The target surface covered by this binder is mostly helical, with hydrophobic side chains bordered by a few charged ones. It belongs to an XRE family transcriptional regulator from Bacillales, possibly a single domain of it, and the binder is a minibinder of 74 residues.

Target sequence: MEYGAILRACRKRKGWTQEDLAHELDIEQADVSRFENDRKELPMTLFQKWAMVTGSQDVLVAFIAGMEGMSILTNILSTVGTSVIGGFISFLL

Starting binder sequence: NHHSGESAAMRHMRGVLRVSANFQAQLAKAVEDGDNARIERVLREYEAFVEENPGSSLAYVLYEVSKEAVEKAQ

Structure prediction before any mutation:
Amino acid sequence: MEYGAILRACRKRKGWTQEDLAHELDIEQADVSRFENDRKELPMTLFQKWAMVTGSQDVLVAFIAGMEGMSILTNILSTVGTSVIGGFISFLL
Amino acid sequence: NHHSGESAAMRHMRGVLRVSANFQAQLAKAVEDGDNARIERVLREYEAFVEENPGSSLAYVLYEVSKEAVEKAQ
């Protein structure tokens, strides 16, 4: 799964360094770097904690809904075009 | 006032996703056309939308991801 850009943006919005986030998640800074660069697969439980500590619960909800209906997040990361997200929101209704 | 069967938070997220999808479609078109001036203008407008929604991590995250994707395409 290629979610590194999403994870990095969550951290950057909080104003945290990778080391700050690593401390908060009780993991190594090198693992934060690997997750953010898609070098290591992020467990769902750690993604939930990542979203919580960065105040990004809305991102988590959008991600979970994508897993339940369609895998839309992968398309966003691979293209600059997100009409699929608009359809995904309509599906959430 | 009243809502149907959808929370206010879900309604707001739906709006953020819809607006973000529109900006991303404009960015994709501008990248395809090689129109760097349009890319910069759309990113600035997108950033303004994000600033109008400071409580939305979703708006910020989608903007940042879109900006990074566009920068890699240039």

All structures and effects on binding here are computed, not measured, and reflect how a structure prediction model judges the interface. Each round mutates the parent sequence, meaning the best design up to that point, and is compared with it.

## Round 1

Q: What does V61M, in binder helix 3, do?

A: The predicted effect is strongly negative. The parent's valine sits among target I6, A9, C10 and V59, whereas the methionine variant cannot be placed reliably on the target. This hydrophobic pocket probably lacks room for a longer side chain.

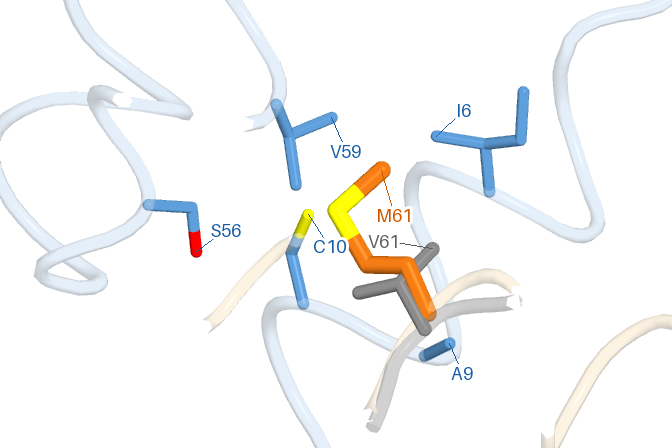
V61M laid onto the parent's pose, with the old side chain gray, the new one orange, and target I6, A9, C10 and V59 blue. The close-ups each come from a single predicted structure, whose polar contacts are dashed; the text follows the consensus of the predictions, so the two can differ.

## Round 2

Q: How does the binder fare with L58N, early in helix 3?

A: The mutation has a negative predicted effect. Leucine rests against target D58, V59 and A62. Asparagine adds a hydrogen bond to the D58 backbone but loses A62, and the pose shifts. The new bond apparently cannot make up for reduced hydrophobic packing.

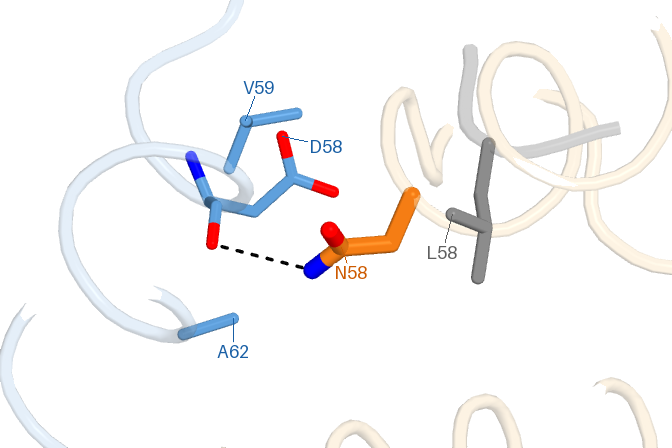
L58N beside target D58, V59 and A62.

## Round 3

Q: What follows from S57Y, one position earlier in helix 3?

A: A large negative effect is predicted. Serine hydrogen-bonds to target R13 and the G55 backbone, while its own backbone bonds to target D58. With tyrosine, no dependable binding arrangement emerges, suggesting that a ring overcrowds this polar corner.

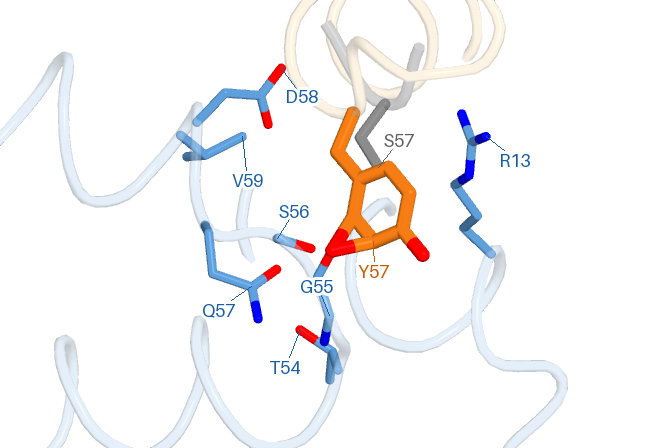
S57Y with target R13, G55, S56 and D58.

## Round 4

Q: What is the result of L17F in binder helix 1?

A: The prediction is negative. Leucine has no consistent partner on the target, while phenylalanine reaches target A62, M70, L73 and L92 in a shifted pose. The added contacts do not explain the result, though fitting the ring may disturb the binder's seating.

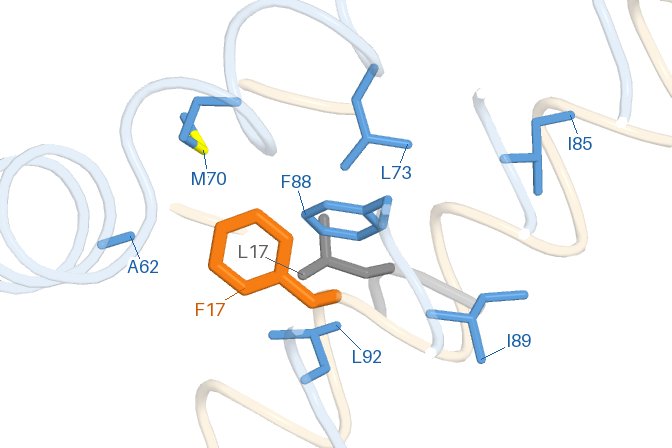
L17F among target A62, M70, L73 and L92.

## Round 5

Q: What happens with E6G/S20P/L58M, in a binder loop, helix 1 and helix 3, respectively?

A: Together their predicted effect is strongly negative. Of the original residues, only L58 steadily touches the target, at D58, V59 and A62. The variant has no trustworthy pose. Proline may break helix 1, or methionine may fit poorly, but neither is tested alone.

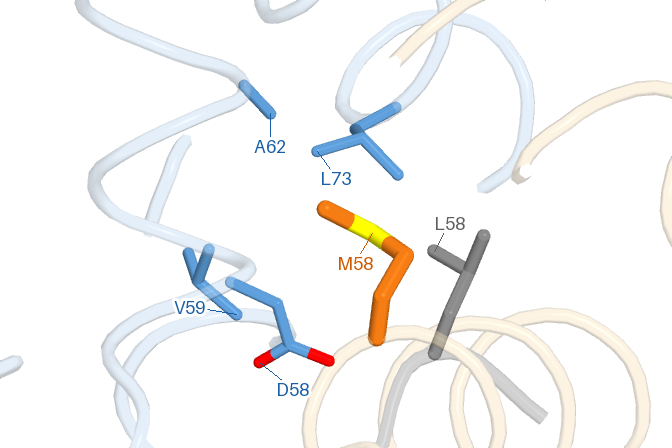
L58M near target D58, V59, A62 and L73.

## Round 6

Q: How does E6K/A28K/S56D, which alters charges in two binder loops and helix 1, compare?

A: It comes out strongly negative in the prediction. Binder S56 hydrogen-bonds to target D58, and aspartate instead puts two negative charges together. In helix 1, A28 meets target V80, whereas lysine only grazes N75, I76, S78 and T79. Position 6 has no steady contact either way.

The pose shifts, bringing binder L17 and Q24 onto target I72 and breaking hydrogen bonds to target R13 and G55. Charge repulsion is a plausible contributor, but it is not isolated.

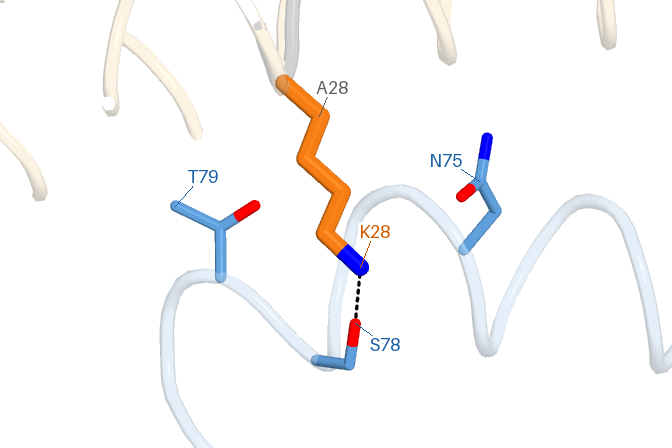
A28K near target N75, S78 and T79, with the old binder laid onto the new pose.

## Round 7

Q: What does V70A in binder helix 3 change?

A: The predicted effect is neutral, and the parent sequence stays. Neither side chain holds a contact with the target. The pose moves and binder Y60 leaves target A9, at no evident cost.

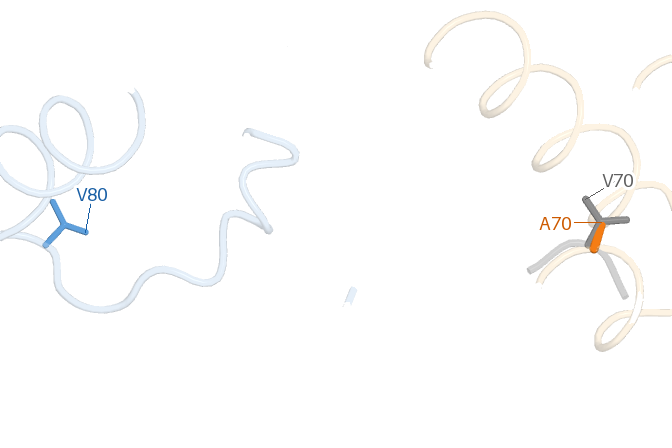
V70A with target V80.

## Round 8

Q: How does M13I, in binder helix 1, turn out?

A: Its predicted effect is positive, and M13I joins the parent sequence. Isoleucine keeps methionine's contacts with target D58, V61 and A62 and adds M67. As the pose shifts, binder S57 trades hydrogen bonds with target R13 and G55 for one with target S56. A stiffer, branched side chain may fit this largely nonpolar patch more snugly.

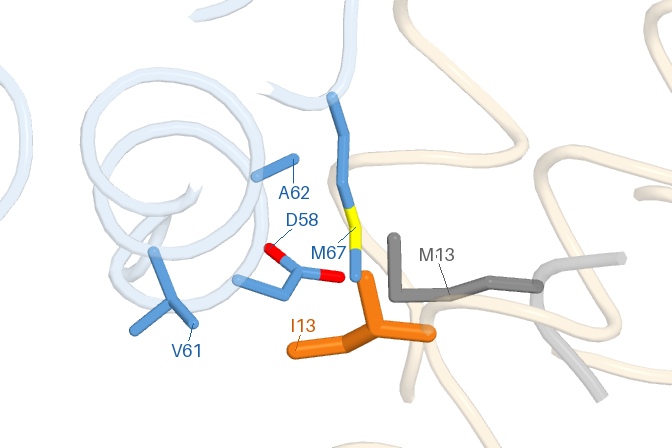
M13I against target D58, V61, A62 and M67.

## Round 9

Q: What comes of E52A in binder helix 2?

A: Essentially no change is predicted, so it is not kept. Neither glutamate nor alanine engages the target, which probably explains why the charge is dispensable.

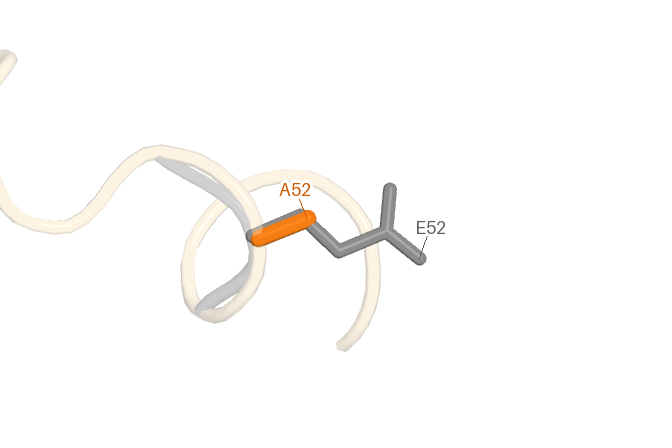
E52A, with no target residue near enough to draw.

## Round 10

Q: What happens with S4P/E40D/Y60F, in a binder loop, helix 2 and helix 3?

A: The set has a positive predicted effect, and all three mutations are carried forward. Positions 4 and 40 make no lasting target contact before or after. Tyrosine 60 lies against target A9 and R13, and phenylalanine retains only R13.

Elsewhere, binder N1 gains a hydrogen bond to the target S90 backbone and contact with L93, and binder Q24 bonds to the target L73 backbone. These additions may account for the gain, but no single mutation can be credited.

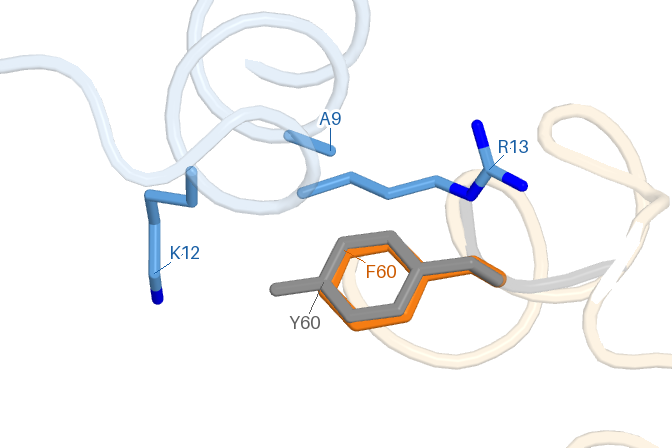
Y60F beside target A9, K12 and R13.

## Round 11

Q: How does the binder respond to E32R/E52A/G55N, in helix 1, helix 2 and a loop?

A: The prediction is neutral, leaving the parent sequence in place. Arginine 32 newly brushes target V80 and G81, position 52 stays out of contact, and position 55 skims target R13 as before. Binder S57 switches back to its earlier hydrogen-bond partners and A25 loses target I85, with little apparent net consequence.

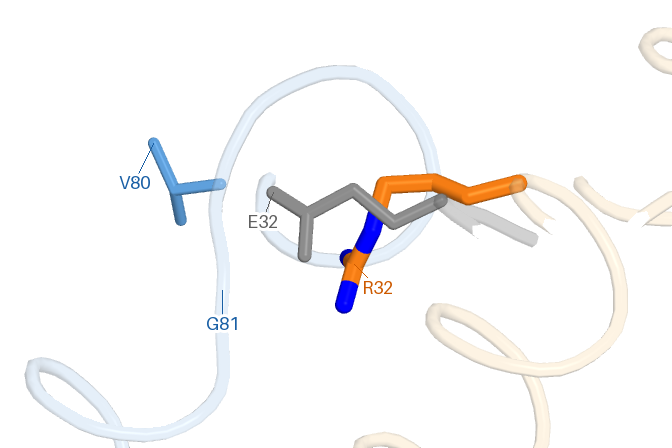
E32R near target V80 and G81.

## Round 12

Q: What does R14Q/Q24Y/L27Y, all in binder helix 1, do?

A: The predicted effect is large and negative. R14 and Q24 hydrogen-bond to the target backbone at L92 and L73, and both bonds disappear. Tyrosine 24 only grazes target I76, position 27 remains without a partner, and binder N1 loses its bond to target S90. The missing bonds are a likely cause, though their shares are unknown.

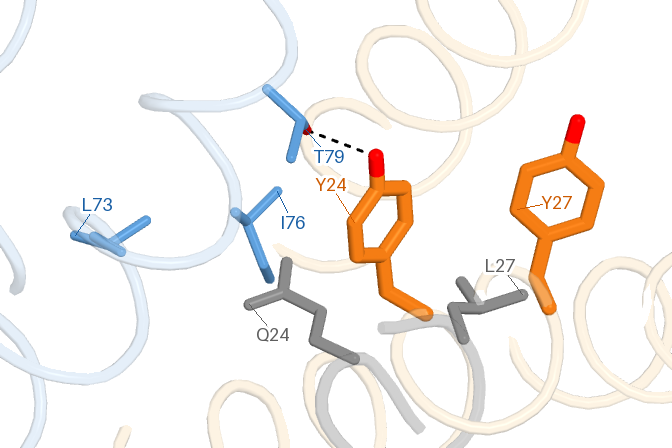
Q24Y/L27Y with target L73, I76 and T79.

## Round 13

Q: What results from R14I/S57H/V65L, across binder helices 1 and 3?

A: A strongly negative effect is predicted. In the parent, R14 bonds to the target L92 backbone, S57 nestles against target R13 and S56, and V65 meets target A5, I6 and T74. The variant's placement is too uncertain to read contacts. Histidine may crowd position 57, as proposed for tyrosine, but the other mutations could also contribute.

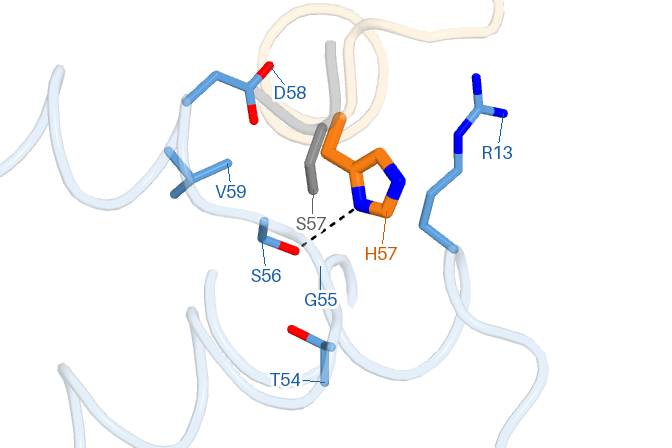
S57H with target R13, G55, S56 and D58.

## Round 14

Q: How does H2Y, in the binder's N-terminal loop, fare?

A: It is neutral in the prediction and is not retained. Histidine has only a glancing contact with target L93 and tyrosine has no steady one, so little seems to depend on this side chain.

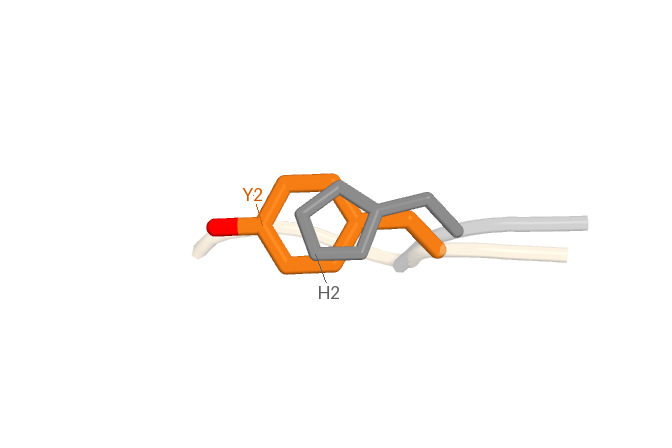
H2Y, with no target residue close enough to show.

## Round 15

Q: What is the outcome of L58S in binder helix 3?

A: The predicted effect is negative by a wide margin. Serine adds hydrogen bonds to target D58 but gives up leucine's packing against D58, V59, A62 and M70. Binder N1 and Q24 also lose their bonds to target S90 and L73. As with asparagine, polar contacts seem a poor substitute for covering this hydrophobic patch.

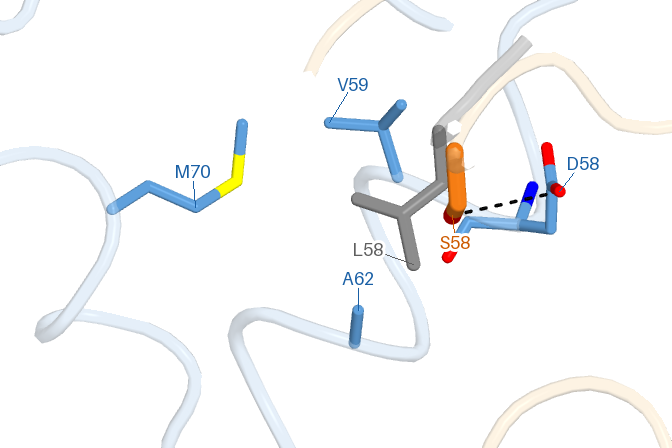
L58S beside target D58, V59, A62 and M70.

## Round 16

Q: What does Y63M in binder helix 3 bring?

A: No appreciable effect is predicted, and the parent sequence stands. Neither residue consistently touches the target. The bonds from binder N1 to target S90 and from binder Q24 to target L73 vanish here too, suggesting that their loss alone does not explain the declines in other rounds.

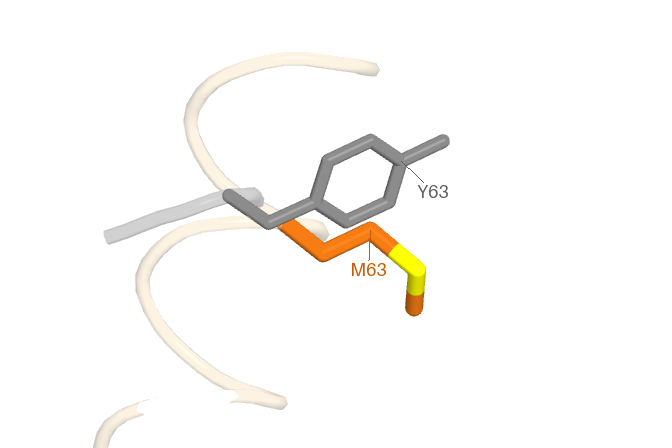
Y63M, with no target residue within drawing range.

## Round 17

Q: How does Q24Y/S56Y/S57E, in binder helix 1, a loop and helix 3, turn out?

A: The combination is strongly negative in its predicted effect. The parent's Q24 bonds to the target L73 backbone, while binder S56 and the S57 backbone bond to target D58. No reliable pose is found for the variant. Added bulk and a negative charge near D58 may disrupt this network, but the mutations cannot be separated.

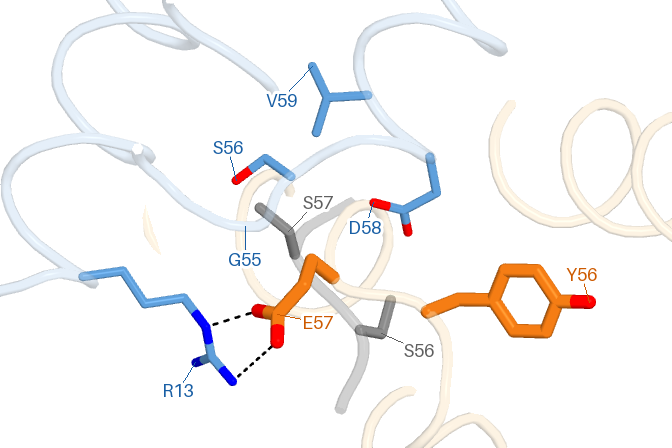
S56Y/S57E with target R13, G55, S56, D58 and V59.

## Round 18

Q: What follows from N1D/S57T/A69L, at the binder's N-terminus and in helix 3?

A: The prediction shows a large negative effect. Aspartate loses N1's hold on target S90 and L93, and leucine loses A69's contact with target L77. Threonine keeps much of serine's arrangement and adds target V59, so position 57 is not clearly to blame. Binder helix 1 also loses packing on target I85 and I89, so the damage may be spread out.

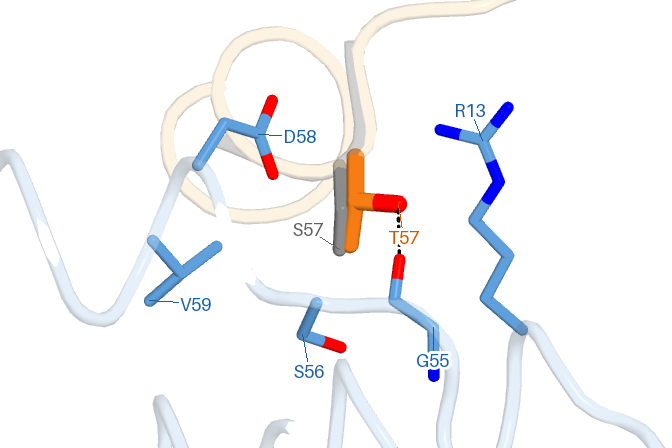
S57T among target R13, G55, S56, D58 and V59.

## The resulting design

The best design overall is S4P/M13I/E40D/Y60F, from rounds 8 and 10. It is predicted to bind better than the start, and its interface is modelled with confidence.

Final binder sequence: NHHPGESAAMRHIRGVLRVSANFQAQLAKAVEDGDNARIDRVLREYEAFVEENPGSSLAFVLYEVSKEAVEKAQ

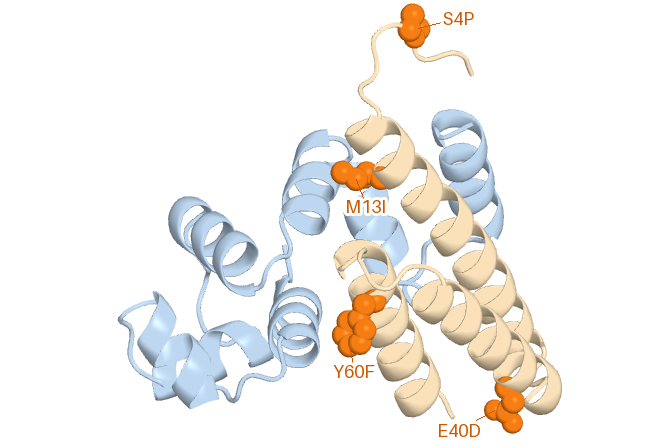
The whole final complex, with the target pale blue, the binder pale orange, and the S4P/M13I/E40D/Y60F side chains as orange spheres.

## What this target wants

The predictions favor closely fitted hydrophobic side chains at the center of the interface. Binder position 61 suits a compact valine against target I6, A9, C10 and V59. Position 58 suits leucine over target V59, A62 and M70, and position 13 does better with isoleucine than methionine beside target V61 and A62.

Next to this core, the favored design keeps small polar serines at binder 56 and 57, around target D58 and R13. Binder F60 rests on target R13, while R14 and Q24 bond to the target backbone, though these three are only tested in combinations. Binder E64 and E68 form salt bridges with target K12 and R8, whose value is untested.

The predictions argue against polar residues at binder 58, a longer chain at 61, and aromatic rings at 57 or 17. Less certainly, they disfavor acidic residues near target D58 and proline within helix 1. Single mutations at binder 2, 52, 63 and 70, which have little or no target contact, leave predicted binding about the same.